# Nanobody variants against a ribosome hibernation promoting factor

The starting design was a 120-residue nanobody (VHH) modelled against the helical face of ribosome hibernation promoting factor from the Bacteroidota/Chlorobiota group. All structures and outcomes described here were computed, not measured in a laboratory.

Target sequence: MNVQVTARRFKAHDSLREYAQNEVSKLERYFDNIIGADVILSFEKPRDSVKTAEISLSVYSKKIIAKESSDDFIKSIDLAVAKLERQLNRYKSKKRDKKRSSSKVLV

Starting nanobody: QLQLVESGGGLVQAGGSLRLSCTASGFSRVMGWFRQGPGKEREFVASIRSSWGIGYYADSVKGRFTISRDNAKNTLYLQMNSLKSEDTAVYYCAATDGILSAEREMYEYWGKGTRVTVSS

Structure prediction before any mutation:
């Protein structure tokens, strides 16, 4: 899955970018229908005391978006990811056989 | 192997309160509570991430139950208020390094449960 992290009008530390990437990438391990993700990190008005994470997932023909703000980017990312996990669980179809890989038919 | 030990269950009157605890032997990204009432299947109650995430709740407990955790003590809590007879169940602590989920199949580790009985 392609995960793009954009920091608007500031340079995000590598540890913050890596955190966002890792948390969003975990979603692909449990929801096979995610084809891409965009993470936008920004300051809310009026100042940098409000730190916003907006995460958009591309799920086939639709987008699922969560936007959260707090005094900490890590917290905002955590809240947004939790919201997306809830939304993805609603779309989760049954019959997922991914726990039973084929150890059988070769053809 | 993560070990989970629940405590705090007991008998309480309807309308009362009870606080459950679950001590984990180590860190886990997601922890949650499930319950199994008499003659019913195990059902989701609430879950929470290791960091300062909002609790994710089943509709039947929203506004009455509060999930929280103390990462320094590897301890998960469930504050249960305004208890009803339908809350009578064995409550199980569960954990996973995966995602926040209401599905029991997503949870790798389970406690043995603590019994909660709500009398009318």
């Amino acid at each position: 899955m392609n995960v793009q992290v954009t920091a608007r009008r500031f340079k995000a530390h590598d540890s913050l970018r890596e955190y966002a990437q890792n948390e969003v990438s975990k979603l692909e391990r449990y929801f096979d229908n995610i084809i891409g993700a965009d993470v936008i990190l920004s300051f809310e008005k009026p100042r940098d005391s409000v730190k916003t994470a907006e995460i958009s997932l591309s799920v086939y023909s639709k987008k699922i978006i969560a936007k959260e703000s707090s005094d900490d980017f890590i917290k905002s990312i955590d809240l947004a990811v939790a919201k997306l996990e809830r939304q993805l669980n609603r779309y989760k179809s049954k019959k997922r056989d991914k726990k039973r890989s084929s150890s059988k038919v070769l053809v | 192997q993560l070990q989970l030990v629940e405590s705090g269950g007991g008998l309480v009157q309807a309308g009362g309160s009870l606080r459950l605890s679950c001590t984990a032997s180590g860190f886990s990204r997601v922890m949650g509570w499930f319950r199994q009432g008499p003659g019913k299947e195990r059902e989701f109650v609430a879950s929470i991430r290791s960091s300062w995430g909002i609790g994710y709740y089943a509709d039947s407990v929203k506004g009455r139950f509060t999930i929280s955790r103390d990462n320094a003590k590897n301890t998960l809590y469930l504050q249960m208020n305004s208890l009803k007879s339908e809350d009578t169940a064995v409550y199980y602590c569960a954990a996973t390094d995966g995602i926040l989920s209401a599905e029991r199949e997503m949870y790798e580790y389970w406690g043995k449960g603590t019994r909660v009985t709500v009398s009318s």

Residues are numbered sequentially along each chain, not by an antibody scheme, and both chains have an Arg29.

In the starting complex, binder Arg29 formed salt bridges with target Glu23 and Glu85 while lying against the like-charged Lys26. Binder Arg49 paired with target Glu23, Asp78 and Glu85, and binder Ser51 hydrogen-bonded to the same aspartate. Among the binder's hydrophobic residues, Trp52 rested on target Ile74 and Lys75, while Ile99 and Met106 met target Tyr30. Binder Leu100 lay against target Ala82 and Glu85, with backbone hydrogen bonds to Glu85 and Asn89.

## Trial 1: Y56K/M106G

Binder Tyr56, which grazed target Arg86 and Asn89, became lysine, and Met106, which rested on target Tyr30, became glycine. Predicted binding was weaker than for the starting design. No reliable pose emerged, so neither mutation could be singled out, although lysine may have been poorly suited to a basic neighbourhood.

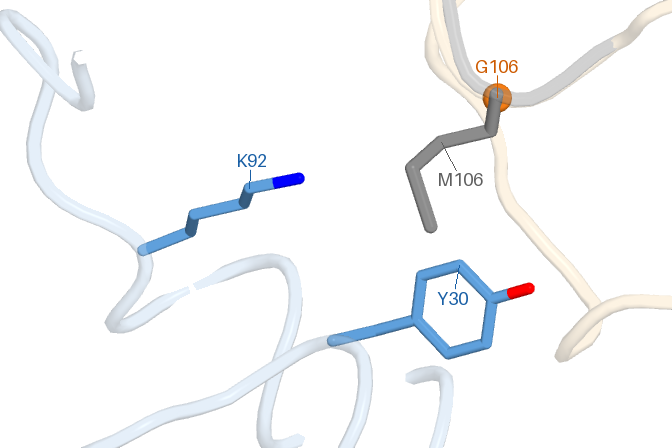
M106G overlaid on the earlier pose near target Tyr30 and Lys92, with the old side chain gray, the new residue orange and target residues blue. Throughout, dashed lines are the polar contacts of just the one model drawn; only those that persist from model to model count as bonds in the text.

## Trial 2: M106E

Binder Met106, the neighbour of target Tyr30, was changed on its own to glutamate. The calculation disfavored this variant. Its placement was uncertain, leaving open whether a charge beside the aromatic ring was the difficulty in this background.

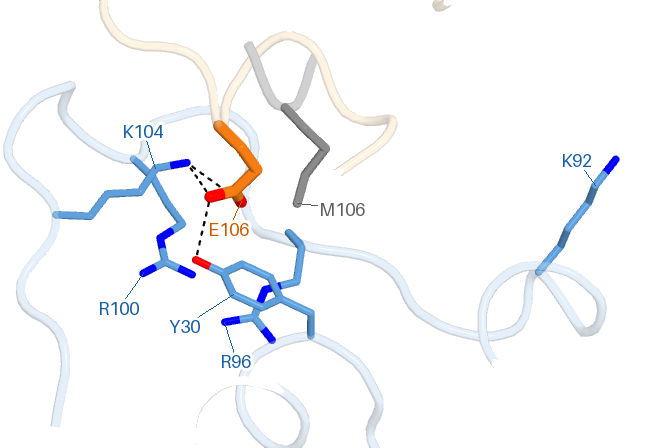
M106E with target Tyr30, Lys92 and Arg96.

## Trial 3: W52E/A102N

Glutamate replaced binder Trp52, which lay on target Ile74 and Lys75, and asparagine replaced binder Ala102, which had no consistent partner. Predicted affinity decreased, and the starting design remained the running best. The model settled on no dependable complex. Repulsion between the new glutamate and target Asp78 was one possible cause.

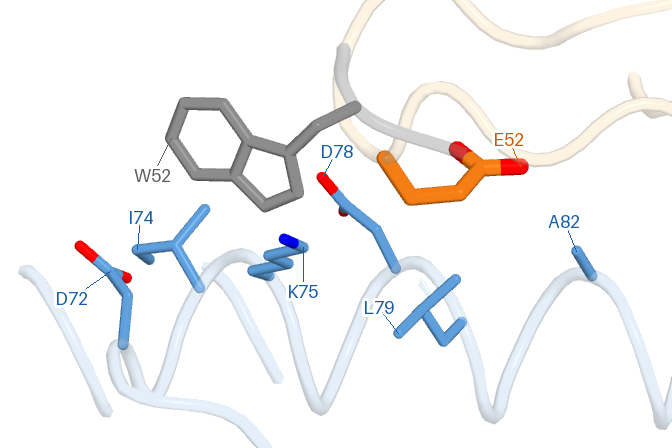
W52E superimposed on the earlier pose, with target Ile74, Lys75 and Asp78.

## Trial 4: S51R/W52V

Binder Ser51, hydrogen-bonded to target Asp78, became arginine, while Trp52, on target Ile74 and Lys75, became valine. Predicted binding was stronger, and both mutations were carried forward.

Arg51 formed a salt bridge with target Asp78 and a hydrogen bond to Tyr19, and Val52 settled against target Asp78 and Leu79. Elsewhere, binder Leu100 gained contact with target Arg86, while binder Lys62 approached the like-charged target Arg90. Charge pairing, the fit of a compact side chain against the helix, or both may have helped.

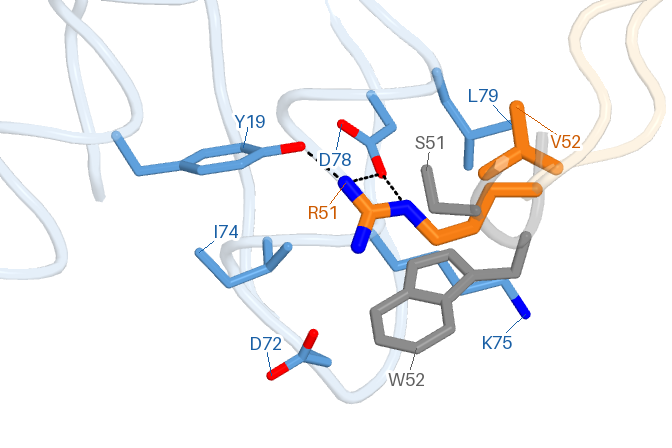
S51R/W52V with target Tyr19, Ile74, Asp78 and Leu79.

## Trial 5: G55Q/M106E

Glutamine replaced binder Gly55, which only brushed target Arg86, and glutamate again replaced Met106 beside target Tyr30. Predicted affinity increased greatly, making this the running best.

Gln55 made a backbone hydrogen bond with target Arg86, and Glu106 formed a salt bridge with target Arg29. Binder Ile99 traded target Phe31 and Glu85 for Arg29, and binder Leu100 gained a backbone hydrogen bond to target Tyr30. Since M106E alone had been disfavored in trial 2, the gain probably depended on Gln55, on the mutations retained from trial 4, or on both.

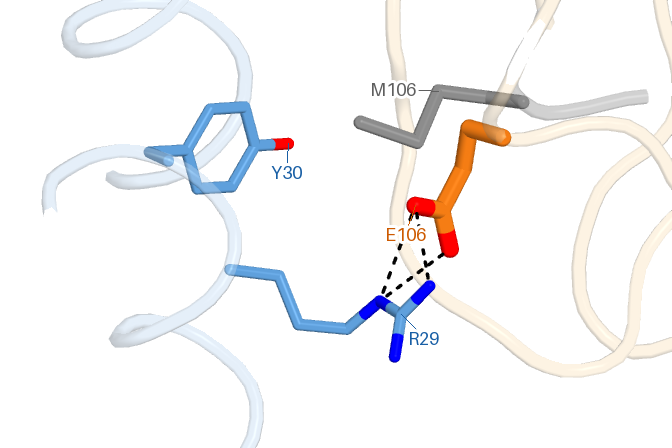
M106E beside target Arg29 and Tyr30.

## Trial 6: Y56Q

Binder Tyr56, by now lying against target Asn89 and Arg90, was changed to glutamine. By the model, the variant was much less likely to bind. Gln56 held no lasting contact, the nanobody shifted, and binder Arg49 lost its salt bridge with target Glu85. The broad aromatic ring may therefore have steadied the orientation of the whole binder.

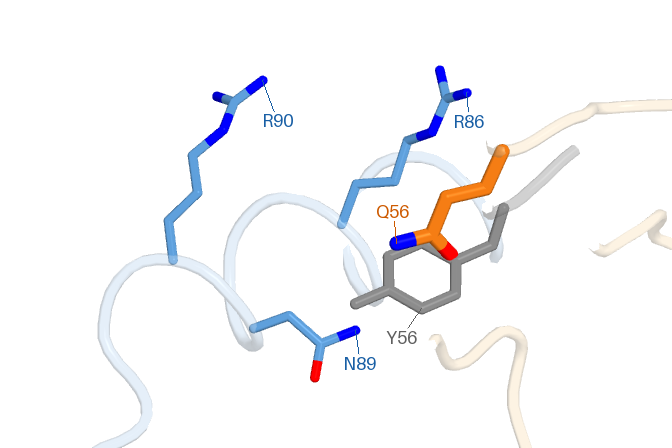
Y56Q with target Arg86, Asn89 and Arg90.

## Trial 7: V52L/I99A

Binder Val52, on target Asp78 and Leu79, was enlarged to leucine, and Ile99, against target Lys26, Arg29 and Tyr30, was trimmed to alanine. Predicted binding was far weaker. With no trustworthy pose, crowding at position 52 and lost hydrophobic contact at 99 both remained plausible.

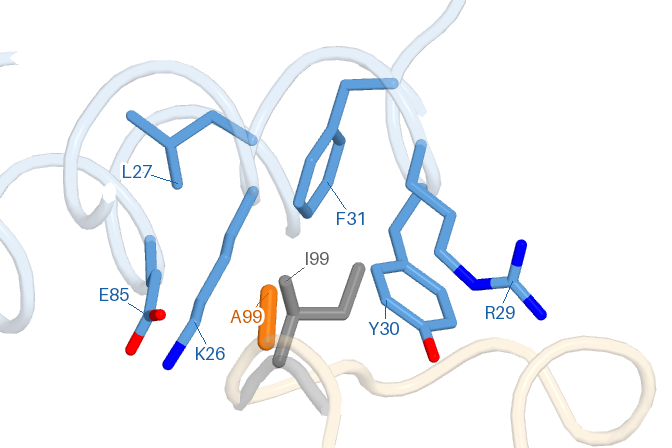
I99A among target Lys26, Arg29, Tyr30 and Phe31.

## Trial 8: V52G/I99F

The size changes were reversed here: binder Val52, beside target Leu79, became glycine, and Ile99, beside target Tyr30, became phenylalanine. This pair was strongly disfavored by the calculation, which could not place it with confidence. Glycine may have given up useful packing, or the rigid ring may have fitted poorly.

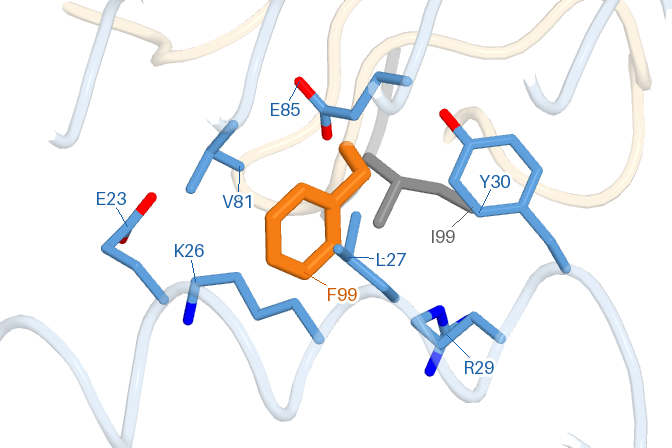
I99F laid onto the earlier pose, near target Lys26, Arg29 and Tyr30.

## Trial 9: R29K/E105R

Binder Arg29, which bridged target Glu23 and Glu85, became lysine, and binder Glu105, without a regular partner, became arginine. Predicted affinity decreased sharply.

Lys29 kept the salt bridge with target Glu23 but lost Glu85 and sat near the positive Lys26. Binder Arg105 found no partner. The forked tip of arginine probably spanned the acids better than lysine's amine, though the charge reversal at 105 could also have contributed.

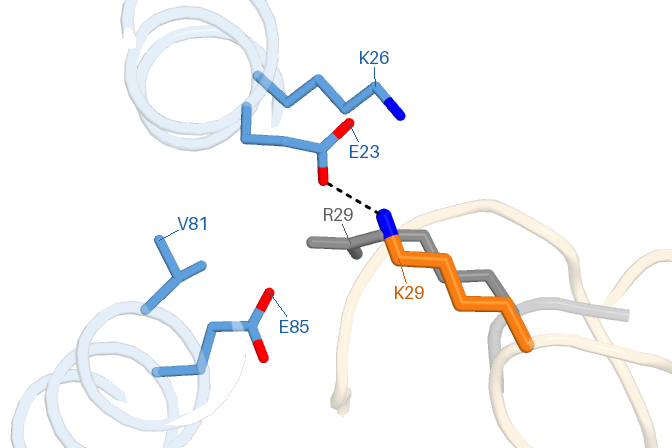
R29K with target Glu23, Lys26 and Glu85.

## Trial 10: E106D

Binder Glu106, paired with target Arg29, was shortened to aspartate. Predicted affinity was essentially unchanged, and glutamate was retained. Asp106 lost the salt bridge and leaned on target Tyr30, while binder Ile54 gained contact with target Lys83 and Arg86. Either the bridge was dispensable or the new packing offset its loss.

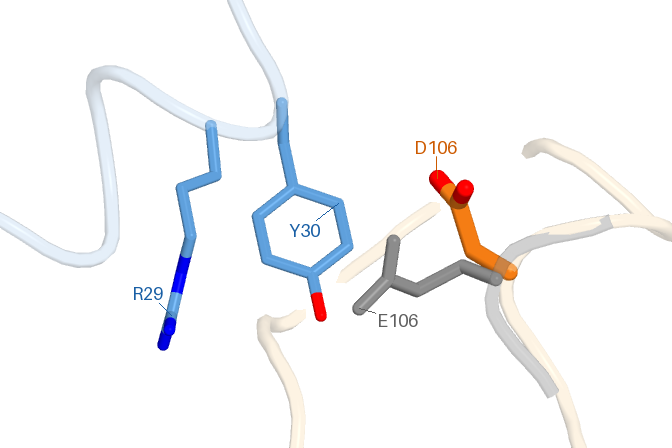
E106D next to target Arg29 and Tyr30.

## Trial 11: R51V/V52L

Valine replaced binder Arg51, then paired with target Asp78, and leucine replaced Val52, on target Asp78 and Leu79. The model judged binding far less likely and gave no reliable arrangement. Loss of the charge pair may have mattered, as may Leu52, which was shared with trial 7 but never tested alone.

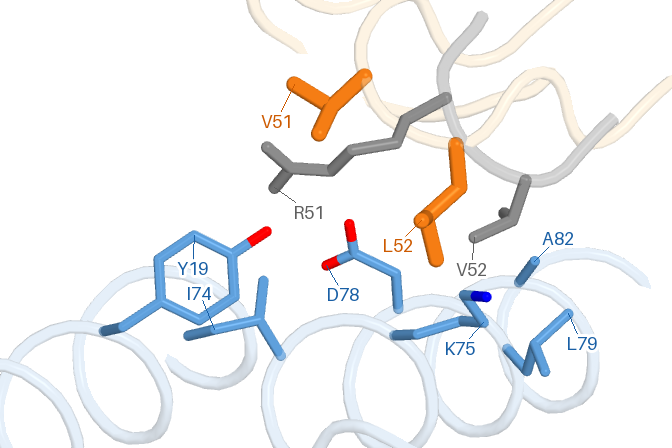
R51V/V52L with target Tyr19, Asp78 and Leu79.

## Trial 12: R49M/I54E

Binder Arg49, which paired with target Glu23 and Glu85 and touched Ala82, became methionine. Binder Ile54, on target Leu79 and Ala82, became glutamate. Predicted binding was much weaker, and the pose was unresolved. Removing a positive charge from an acidic patch and putting a negative one on a nonpolar patch could each have been costly.

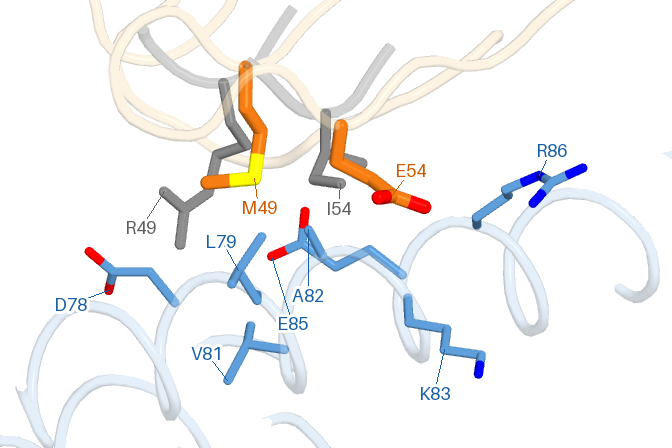
R49M/I54E with target Leu79, Ala82 and Glu85.

## Trial 13: R104Y

Binder Arg104, which made no sustained contact with the target, was changed to tyrosine. The calculation showed no clear preference, so the running best stood. Tyr104 was likewise unengaged, consistent with a position that contributed little to the interface.

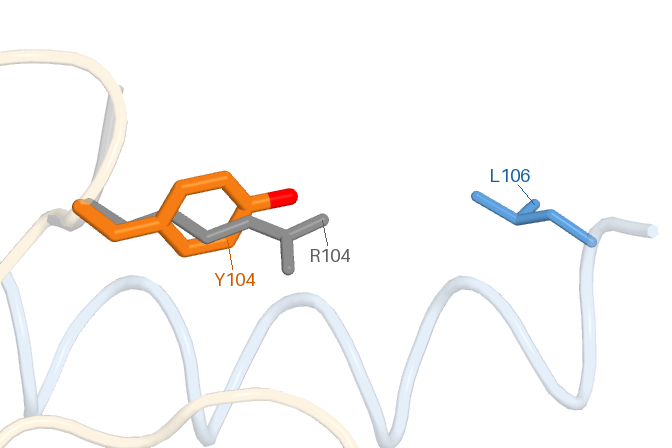
R104Y with target Leu106.

## Trial 14: G98D/L100W

Binder Gly98, scarcely touching target Lys26, became aspartate. Binder Leu100, which lay on target Glu85 and made backbone hydrogen bonds with Tyr30, Glu85 and Asn89, became tryptophan. A large decrease in predicted affinity followed.

Asp98 gained a salt bridge with target Arg29, but Trp100 engaged only target Tyr30. The pose moved, and binder Arg49 lost its pairing with target Glu23. The bulky indole may have displaced the loop, although replacing a flexible glycine could have done so too.

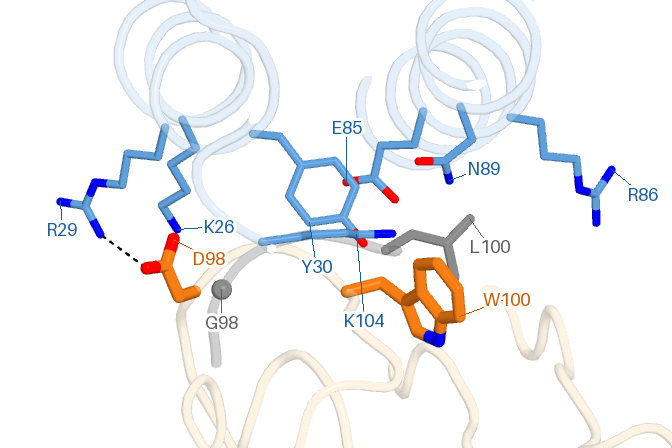
G98D/L100W with target Arg29, Tyr30, Glu85 and Asn89.

## Trial 15: I54V

Binder Ile54, resting on target Leu79 and Ala82, was shortened by one carbon to valine. Predicted affinity increased, and the mutation joined the running best. Val54 kept target Ala82 but no longer reached Leu79. The contacts did not explain the gain, though a smaller branched residue may have sat more easily against the helix.

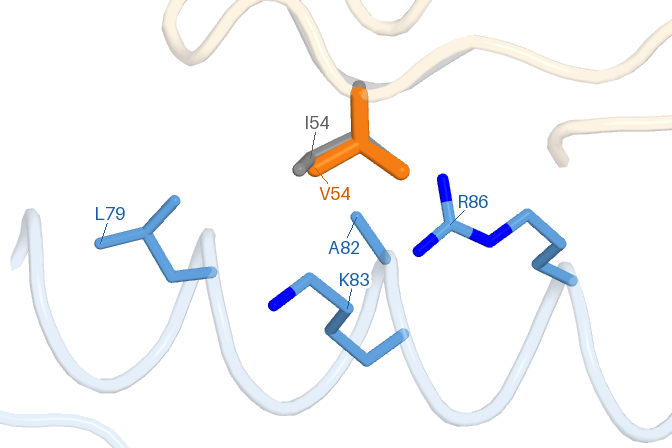
I54V facing target Leu79, Ala82, Lys83 and Arg86.

## Trial 16: V52K/L100S

Lysine replaced binder Val52, on target Asp78 and Leu79, and serine replaced Leu100, whose side chain met target Glu85. The calculation heavily disfavored the variant and found no convincing pose. Both mutations exchanged a hydrophobic residue for a polar one, so lost packing at either site was a plausible cause.

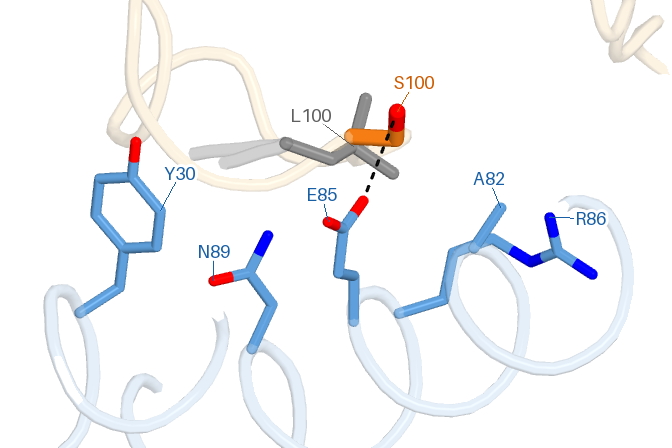
L100S with target Tyr30, Glu85 and Asn89.

## Trial 17: V54F/E106G

Binder Val54, against target Ala82, became phenylalanine, and Glu106, paired with target Arg29, became glycine. Binding was predicted to be far weaker.

Phe54 spread across target Ala82, Lys83 and Arg86, while Gly106 hardly reached target Tyr30. Backbone hydrogen bonds from binder Gln55 to target Arg86 and from binder Leu100 to target Tyr30 disappeared. Since trial 10 had tolerated losing the salt bridge, bulk at 54 or the missing side chain at 106 seemed the likelier cause.

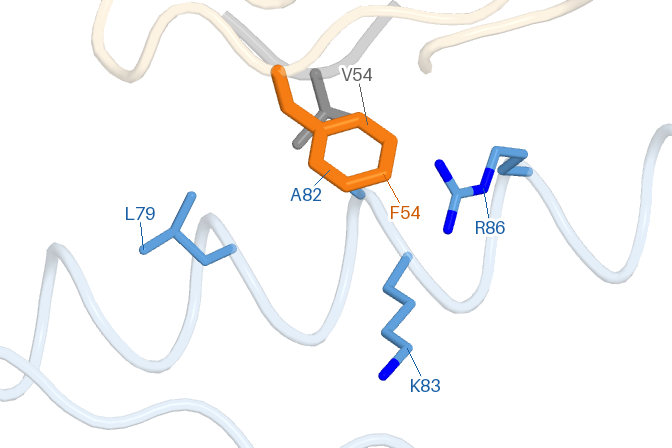
V54F with target Ala82, Lys83 and Arg86.

## Trial 18: I99L/L100Q

Binder Ile99, against target Lys26, Arg29 and Tyr30, became leucine, and Leu100, on target Glu85, became glutamine. The resulting design was, by the model, much less likely to bind.

In a shifted pose, Leu99 met target Tyr30, Phe31 and Glu85, whereas Gln100 only skimmed Glu85 and lacked the former backbone hydrogen bonds. Binder Arg49 also lost target Glu23. Leucine at 100 may have held the backbone in place, but its role was not isolated.

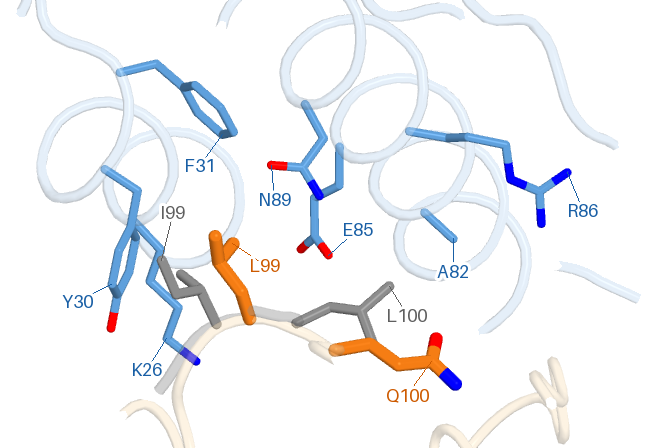
I99L/L100Q with target Tyr30, Phe31, Glu85 and Asn89.

## Trial 19: R51D/L100I

Binder Arg51, now only in marginal contact with target Tyr19 and Asp78, became aspartate. Binder Leu100, with backbone bonds to target Tyr30, Glu85 and Asn89, became isoleucine. Predicted affinity decreased.

Asp51 sat near the like-charged target Asp78. Ile100 kept the backbone bonds to target Glu85 and Asn89 but lost the Tyr30 bond and the packing against Glu85. Repulsion, altered branching or both may have been responsible.

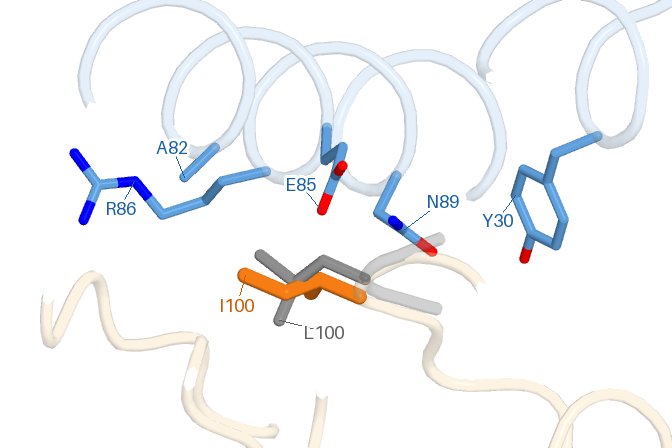
L100I beside target Tyr30, Glu85 and Asn89.

## The final design

The best design overall came from trial 15 and carried S51R/W52V/I54V/G55Q/M106E. Its interface was modelled with confidence, and its predicted binding was far stronger than that of the starting design.

Final sequence: QLQLVESGGGLVQAGGSLRLSCTASGFSRVMGWFRQGPGKEREFVASIRSRVGVQYYADSVKGRFTISRDNAKNTLYLQMNSLKSEDTAVYYCAATDGILSAEREEYEYWGKGTRVTVSS

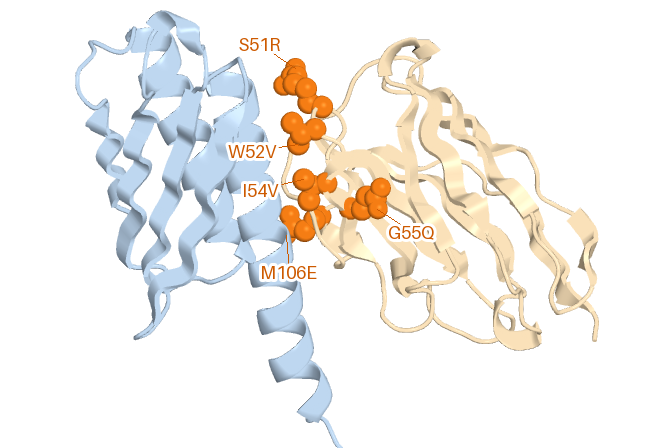
The final complex, with the target pale blue, the binder pale orange and side chains that differ from the start as orange spheres.

## What the target wants from a binder

The predictions favored arginines at binder positions 29 and 49, facing target Glu23 and Glu85. They also favored medium-sized aliphatic residues in the long binding loop: Ile99 against target Lys26, Arg29 and Tyr30, and Leu100 against target Glu85, with backbone hydrogen bonds to Tyr30, Glu85 and Asn89.

Along the target helix bearing Asp78 to Arg90, the preferred binder had compact valines at 52 and 54, glutamine at 55 and an aromatic tyrosine at 56. Arginine at binder position 51 was favored together with Val52, although its final contacts were marginal. Position 106 accepted either acidic residue in the improved background, and position 104 accepted arginine or tyrosine.

The calculation disfavored variants that placed acids near target Asp78, replaced binder Arg29, Arg49 or Tyr56, put bulk or charge at 54, or altered the size, shape or polarity of Val52, Ile99 and Leu100. Most of these preferences came from paired mutations, so the most direct support was for valine at 54 and tyrosine at 56.